The target was an envelope stress response protein of the Asp23/Gls24 family from Marmoricola endophyticus. Its site was a mostly helical surface on which exposed hydrophobic side chains lay among polar and charged ones. The binder was a 94-residue miniprotein that met this surface with its first two helices.

Target sequence: MAFRVHGVKETGPSYCRHVEGEALRRAVDAAMVPMVASLGGAGVLDAHWLPDRAGEPVVWLRVRTEIQRVELQAQAWLLPQVQVLLTRLSVPYAVIARLRLEVTSVEAEDDLLNG

Starting binder sequence: SSKEEIKGVLKIIREALELFVNSKRKEDPEAVKEFVADMIETVEIYAEQNPEFSEELAESFEQLLVEQTSEALENPEEDKISFKEEFEAFLESI

In silico complex, binder last:
């Protein structure tokens, strides 16, 4: 649906879409800090919001070793806990419901670069 | 926020609770305290932002969370703890 305005230079659907995109990005960027703090005990070093090619929501968690990555990826509680954190930080439910998690490691990244 | 979005959020919280009480984390008293506090805070923040989920309903849901957690911890030998019945009844009241 579009705003119908005559003679107005800066209005309409793209403006509304831009505002929504900025609000979402601010919310998810703000969520990455407490997410790392909350997940530090599980070995998480940092977290990034990096949607896939289709634009679907993906959170990437980075740990140090491949052993930690495998152990963390096996934890059934991980996704629900991330979803609760995002809910607390006002990320819209429609985004949270489609969320995927990916886990990577410094070790694997180093192997890729040096191998 | 529609009623369906509210129900979706409450289902996420229920799933987190079920996974917590079905894990070894429930054996750590500090983990239990932190988990319950996190769930309550999440409900309160969500209710502040979504007027259709009233403060009274939020308090009722928080009480349900505390009660179900306490019951689960009192019966640690049960095969798989599920809160679906109690939570679905709550969701129907919304």
């Amino acid at each position: 649906m579009a705003f119908r305005v005559h003679g107005v230079k800066e209005t309409g659907p793209s403006y509304c879409r831009h505002v929504e995109g900025e609000a979402l990005r601010r919310a998810v960027d703000a969520a990455m800090v407490p997410m790392v703090a909350s997940l530090g005990g599980a070995g998480v070093l940092d977290a990034h919001w990096l949607p896939d090619r289709a634009g679907e929501p993906v959170v990437w968690l980075r740990v140090r070793t491949e052993i930690q990555r495998v152990e963390l990826q096996a934890q059934a509680w991980l996704l629900p806990q991330v979803q609760v954190l995002l809910t607390r930080l006002s990320v819209p439910y429609a985004v949270i419901a489609r969320l995927r998690l990916e886990v990577t490691s410094v070790e694997a990244e180093d192997d890729l670069l040096n191998g | 926020s529609s009623k369906e979005e509210i129900k979706g959020v409450l289902k996420i919280i229920r799933e987190a609770l079920e996974l917590f009480v079905n894990s070894k984390r429930k054996e750590d008293p500090e983990a239990v305290k932190e988990f319950v506090a996190d769930m309550i805070e999440t409900v309160e923040i969500y209710a502040e932002q979504n007027p259709e989920f009233s403060e009274e309903l939020a308090e009722s849901f928080e009480q349900l969370l505390v009660e179900q957690t306490s019951e689960a911890l009192e019966n640690p030998e049960e095969d798989k703890i599920s809160f679906k019945e109690e939570f679905e009844a709550f969701l129907e009241s919304i």

The binder's first helix lay along target residues Trp77, Pro80, Gln83, Val84 and Tyr93, while its second covered Val84, Thr87 and Arg88. Below, residues numbered under 50 belong to the binder and those from 75 upward to the target. All structures and binding outcomes were computational estimates, and none was measured. Each mutant was built on and compared with the working design, the best one up to that point.

The first mutant had leucine in place of Ile12, isoleucine in place of Leu19 and arginine in place of Glu41. Ile12 had rested on the target's Gln83, Val84 and Tyr93, Leu19 on Ala76, Trp77 and Pro80, and Glu41 had formed a salt bridge with Arg88. The combination was predicted to be severely damaging, and no reliable pose emerged. Charge repulsion from Arg88 was a plausible cause, although the two changes in hydrophobic shape may also have mattered.

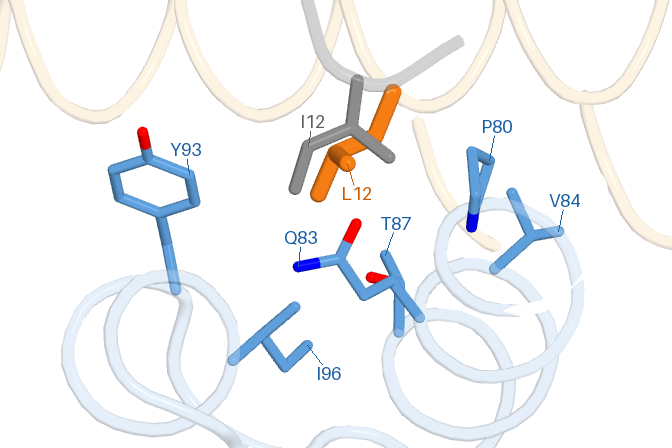
Leucine in place of Ile12 near target Gln83, Val84 and Tyr93, with the old side chain gray, the new one orange and target residues blue. These views use one predicted model apiece and draw its polar contacts as dashes; a bond that most other predictions lack is treated as absent in the text.

Next came proline in place of Gly8, which had only grazed target Tyr93, with arginine in place of Ile12 and tyrosine in place of the salt-bridging Glu41. This mutant ranked far worse and could not be placed with confidence. Proline disrupts helices, arginine would bring charge into a hydrophobic contact, and tyrosine cannot form a salt bridge, so any of the three could have been responsible.

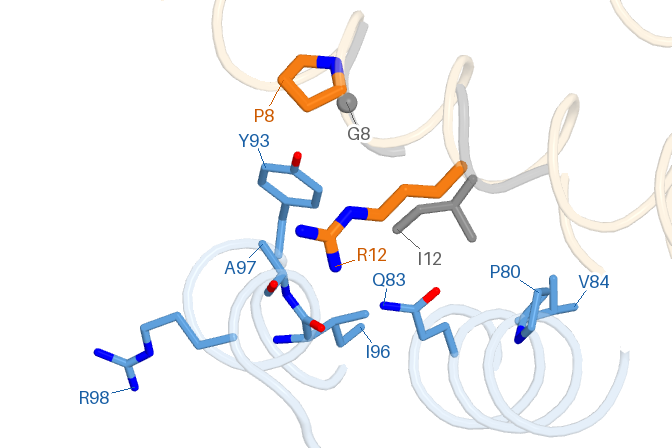
Arginine in place of Ile12 and proline in place of Gly8, laid onto the earlier pose near target Gln83, Val84 and Tyr93.

Another mutant combined methionine in place of Gly8, isoleucine in place of Leu19 and isoleucine in place of Gln49, which had hydrogen-bonded to target Ser90. It was predicted to weaken binding greatly, and its position on the target was uncertain. Isoleucine could not have kept that hydrogen bond, but the individual effects were not separable.

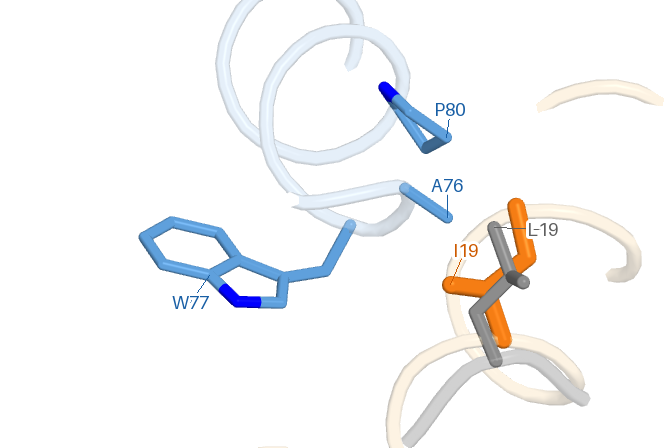
Isoleucine in place of Leu19, laid onto the earlier pose beside target Ala76, Trp77 and Pro80.

Tyrosine was then put in place of both Ile12 and Leu19, two hydrophobic contacts of the first helix, with asparagine in place of Glu41 opposite target Arg88. The mutant scored far below the working design, again without a dependable pose. The rings may have crowded the interface, and asparagine offered Arg88 no complementary charge.

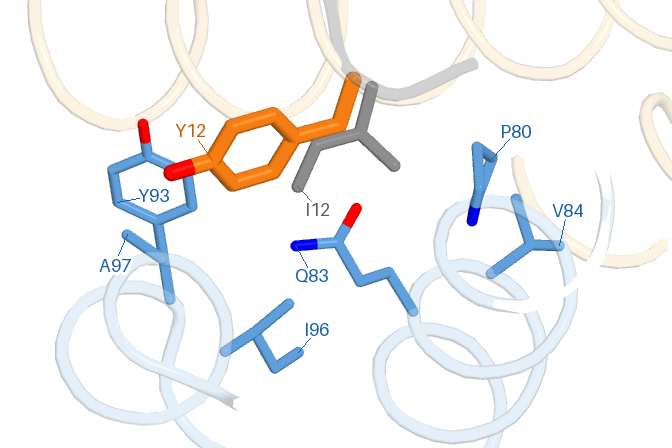
Tyrosine in place of Ile12, laid onto the earlier pose among target Pro80, Gln83, Val84 and Tyr93.

The following mutant carried valine in place of Ile12, tryptophan in place of Ile45, which had leaned on target Arg88, and alanine in place of Gln49, the partner of Ser90. These mutations were predicted to be tolerated, though the working design was retained. The binder shifted, leaving Val12 against Gln83 alone, Trp45 against Thr87 and Arg88, and Ala49 without a steady partner. The Asp38 salt bridge to Arg88 and the Thr42 contact with Thr87 disappeared. The broad tryptophan ring may have offset these losses.

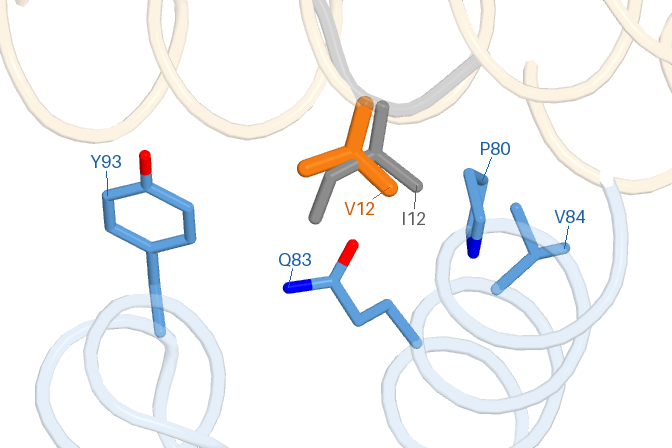
Valine in place of Ile12 near target Gln83, Val84 and Tyr93, with the old binder laid onto the new pose.

Methionine in place of Ala16 was tried with leucine in place of Arg25 and tyrosine in place of Thr42. Ala16 had sat against target Pro80, Arg25 had hydrogen-bonded to Gln81, and Thr42 had touched Val84, Thr87 and Arg88. A large loss of binding was predicted, and no convincing complex formed. Enlarging two small residues that directly faced the target may have held the helices apart.

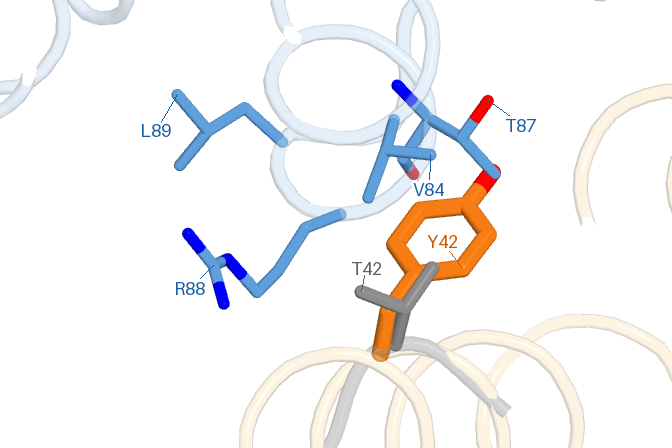
Tyrosine in place of Thr42, laid onto the earlier pose beside target Val84, Thr87 and Arg88.

Phenylalanine in place of Ile12 was tested alone, at the contact with target Gln83, Val84 and Tyr93. It ranked far worse and left the pose unresolved. Since both side chains are hydrophobic, the likely problem was shape: this position seemed to lack room for a rigid ring.

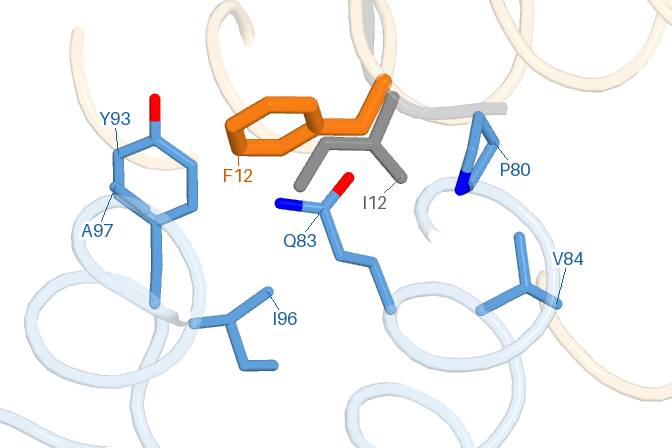
Phenylalanine in place of Ile12, laid onto the earlier pose among target Pro80, Gln83, Val84 and Tyr93.

The next mutant had glycine in place of Leu19, glutamate in place of Asp38 and aspartate in place of Glu41. The leucine had covered target Ala76, Trp77 and Pro80, and both acids had formed salt bridges with Arg88. This set was predicted to strengthen binding greatly and became the working design. Gly19 only brushed Trp77. Glu38 lay against Arg88 and made a hydrogen bond with it involving the backbone, while Asp41 kept the packing and salt bridge. Less bulk near Trp77 may have let the helix settle, or the exchanged acid lengths may have suited Arg88 better, but no mutation could be credited alone.

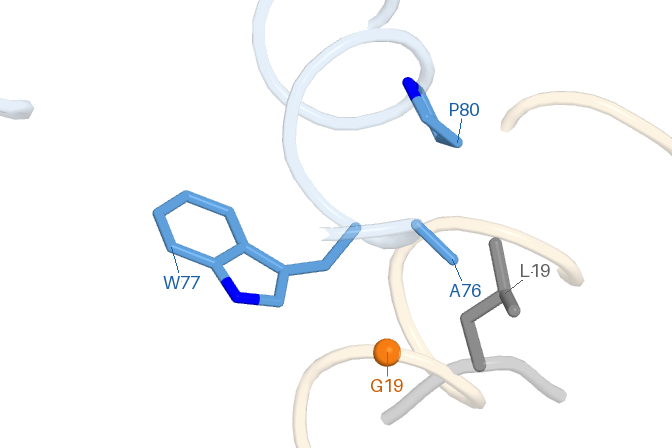
Glycine in place of Leu19 beside target Ala76, Trp77 and Pro80.

On this new background came phenylalanine in place of Gly8, serine in place of Ile12 and phenylalanine in place of Gly19. The glycines had scarcely reached target Tyr93 and Trp77, respectively, while Ile12 still touched Gln83, Val84 and Tyr93. The mutant scored below the working design. Phe8 spread over Gln83, Tyr93, Ile96 and Ala97, Phe19 covered Ala76, Trp77 and Pro80, and Tyr46 reached Thr87. Ser12, however, touched only Gln83, and Val9 left Tyr93. The added aromatic contacts apparently did not compensate for thinner packing around position 12.

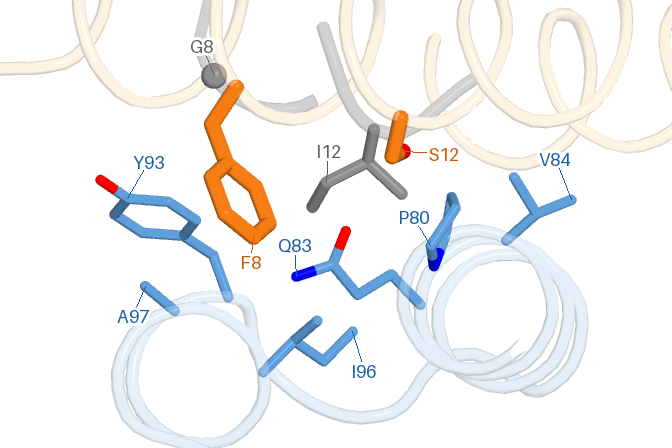
Serine in place of Ile12 and phenylalanine in place of Gly8 near target Gln83, Tyr93, Ile96 and Ala97.

Aspartate in place of Glu5, which had lain against target Tyr93, was combined with glycine in place of Arg25, the partner of Gln81, and leucine in place of Ile40, which had no lasting target contact. The ranking hardly moved, and the mutations were not kept. Asp5 still met Tyr93, whereas neither Gly25 nor Leu40 engaged the target. Phe35 gained a contact with Gln81, and Thr42 lost Thr87. The Arg25 hydrogen bond appeared dispensable in this setting.

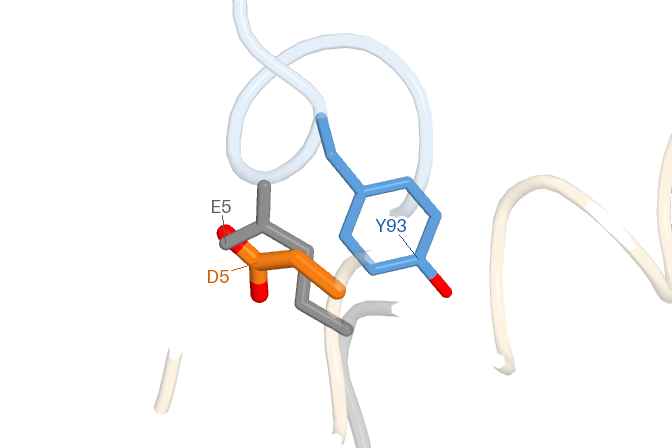
Aspartate in place of Glu5 beside target Tyr93.

Aspartate in place of Glu5, next to target Tyr93, was also examined by itself. It was predicted to be tolerated without advantage and was set aside. The shorter acid preserved the contact, suggesting that exact length mattered little there.

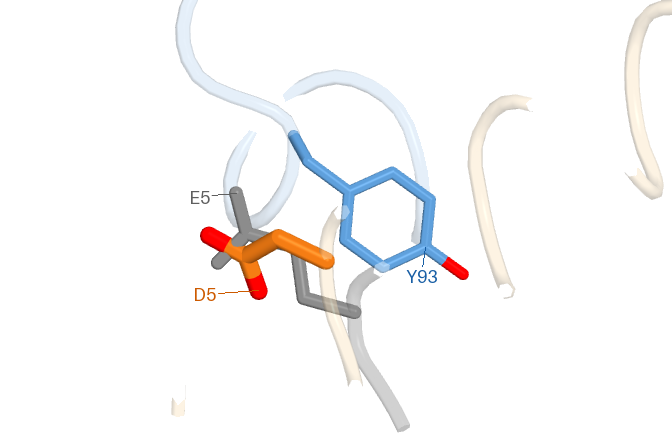
Aspartate in place of Glu5 as a single mutation, with target Tyr93.

Another single mutant had glycine in place of Ile13, a residue at the very margin of target Val84. This was predicted to be strongly damaging. Gly13 remained a marginal contact and Phe35 reached Gln81, but Ile12 lost Val84 and Thr42 lost Thr87. Ile13 probably supported the binder's own helical packing, so that removing its side chain disturbed residues that did meet the target.

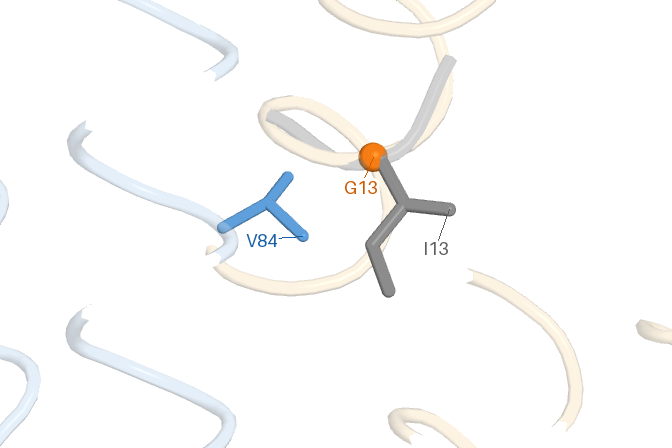
Glycine in place of Ile13 near target Val84.

Tryptophan in place of Met39 altered a residue that had rested on target Val84. The mutant ranked far worse. Trp39 nevertheless kept that contact and hydrogen-bonded to Gln81, while Phe20 gained Trp77 and Phe35 gained Gln81. Ile12 lost Val84, perhaps because the large ring displaced it, but the contacts did not fully explain so large a decline.

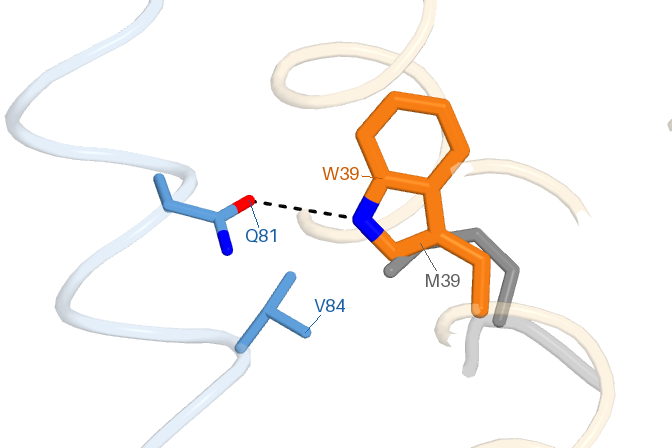
Tryptophan in place of Met39 beside target Gln81 and Val84.

Phenylalanine in place of Val9, which had touched target Tyr93, was joined by asparagine in place of Ile12 and phenylalanine in place of Gly19 near Trp77. Predicted binding fell sharply, and no trustworthy pose remained. A polar residue at position 12 may have been poorly accommodated, and either ring could have added crowding.

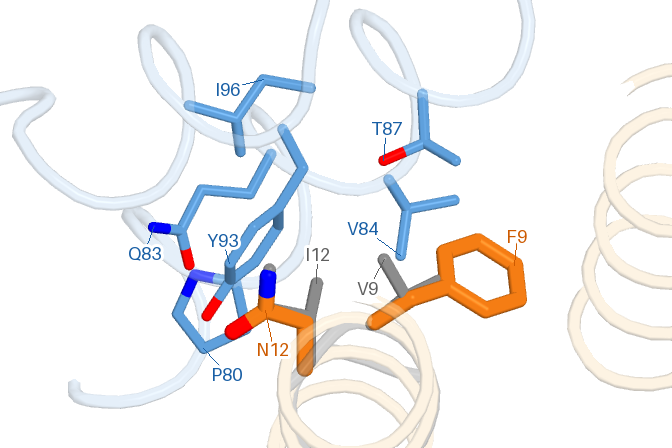
Asparagine in place of Ile12 and phenylalanine in place of Val9, laid onto the earlier pose near target Gln83, Val84 and Tyr93.

Tyrosine in place of Lys24 changed a first-helix residue that had made no consistent contact with the target. The mutation was predicted to be advantageous and was carried into the working design. Tyr24 and Phe20 both settled against Trp77, Ser23 hydrogen-bonded to Gln75, and Ile12 reached Pro80. The backbone hydrogen bond between Glu38 and Arg88 was lost, as was the Thr42 contact with Thr87. Aromatic packing around the exposed tryptophan probably anchored this end of the helix.

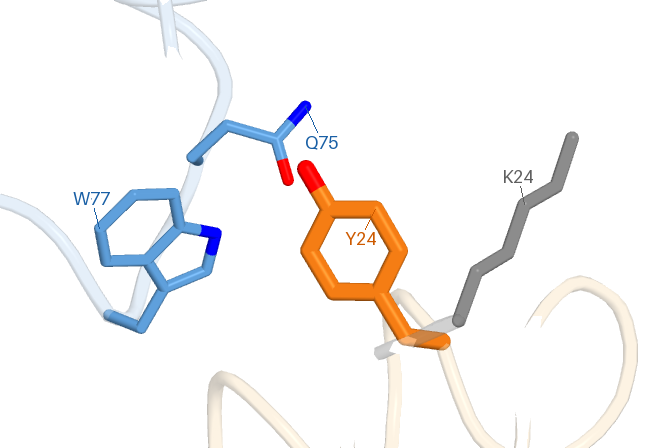
Tyrosine in place of Lys24 beside target Gln75 and Trp77.

With Tyr24 present, aspartate was again put in place of Glu5 at the contact with target Tyr93. The mutant scored level with the working design and was not adopted. Asp5 maintained the packing, consistent with either acid being adequate.

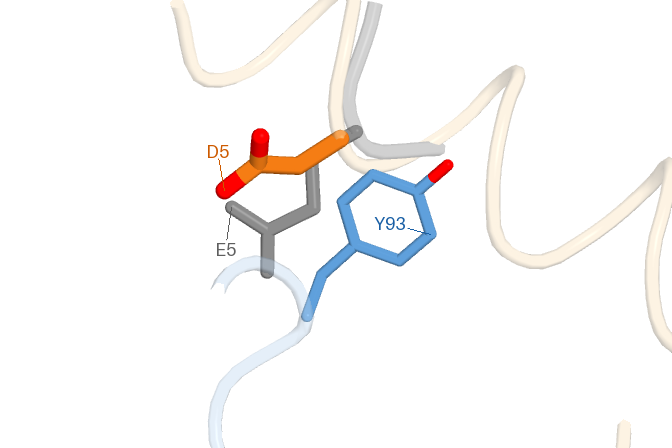
Aspartate in place of Glu5 in the Tyr24 design, beside target Tyr93.

The best design overall thus had glycine in place of Leu19, tyrosine in place of Lys24, glutamate in place of Asp38 and aspartate in place of Glu41. It ranked far better than the starting binder, and its interface was predicted with confidence.

Final binder sequence: SSKEEIKGVLKIIREALEGFVNSYRKEDPEAVKEFVAEMIDTVEIYAEQNPEFSEELAESFEQLLVEQTSEALENPEEDKISFKEEFEAFLESI

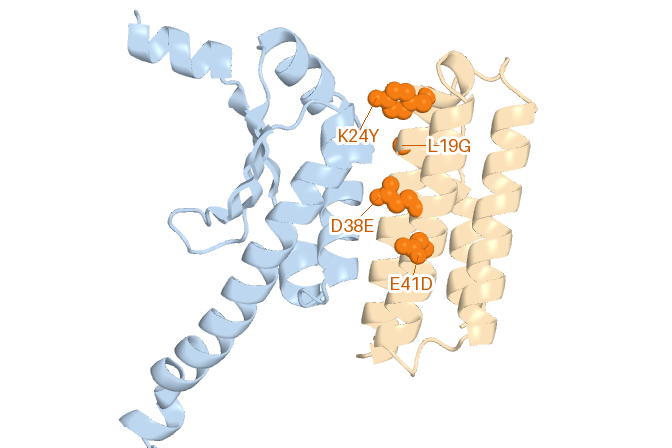
The final complex, with the target pale blue, the binder pale orange and the side chains that differ from the start as orange spheres.

For this target, the predictions favored a compact, branched hydrophobic residue at binder position 12, ideally isoleucine, against Pro80, Gln83 and Tyr93, with Val9 and either acid at position 5 also meeting Tyr93. They favored aromatic residues at positions 20 and 24 around Trp77, and the best design kept small residues at 16 and 19. On the second helix, Met39 and Thr42 covered Val84, while Asp41 supplied negative charge to Arg88 and Ile45 packed against it. Hydrogen bonds from Ser23 to Gln75, Glu38 to Gln81, and Gln49 to Ser90 and the Arg88 backbone completed the modelled interface.

The clearest mutations to avoid were phenylalanine at 12, glycine at 13 and tryptophan at 39. Polar residues at 12, added bulk at 16, 19 or 42 and loss of the acid at 41 were also disfavored, though only in combination with other mutations. Overall, the predictions favored a closely fitted hydrophobic center, with aromatic cover for the target's Trp77 and a negative charge beside its Arg88.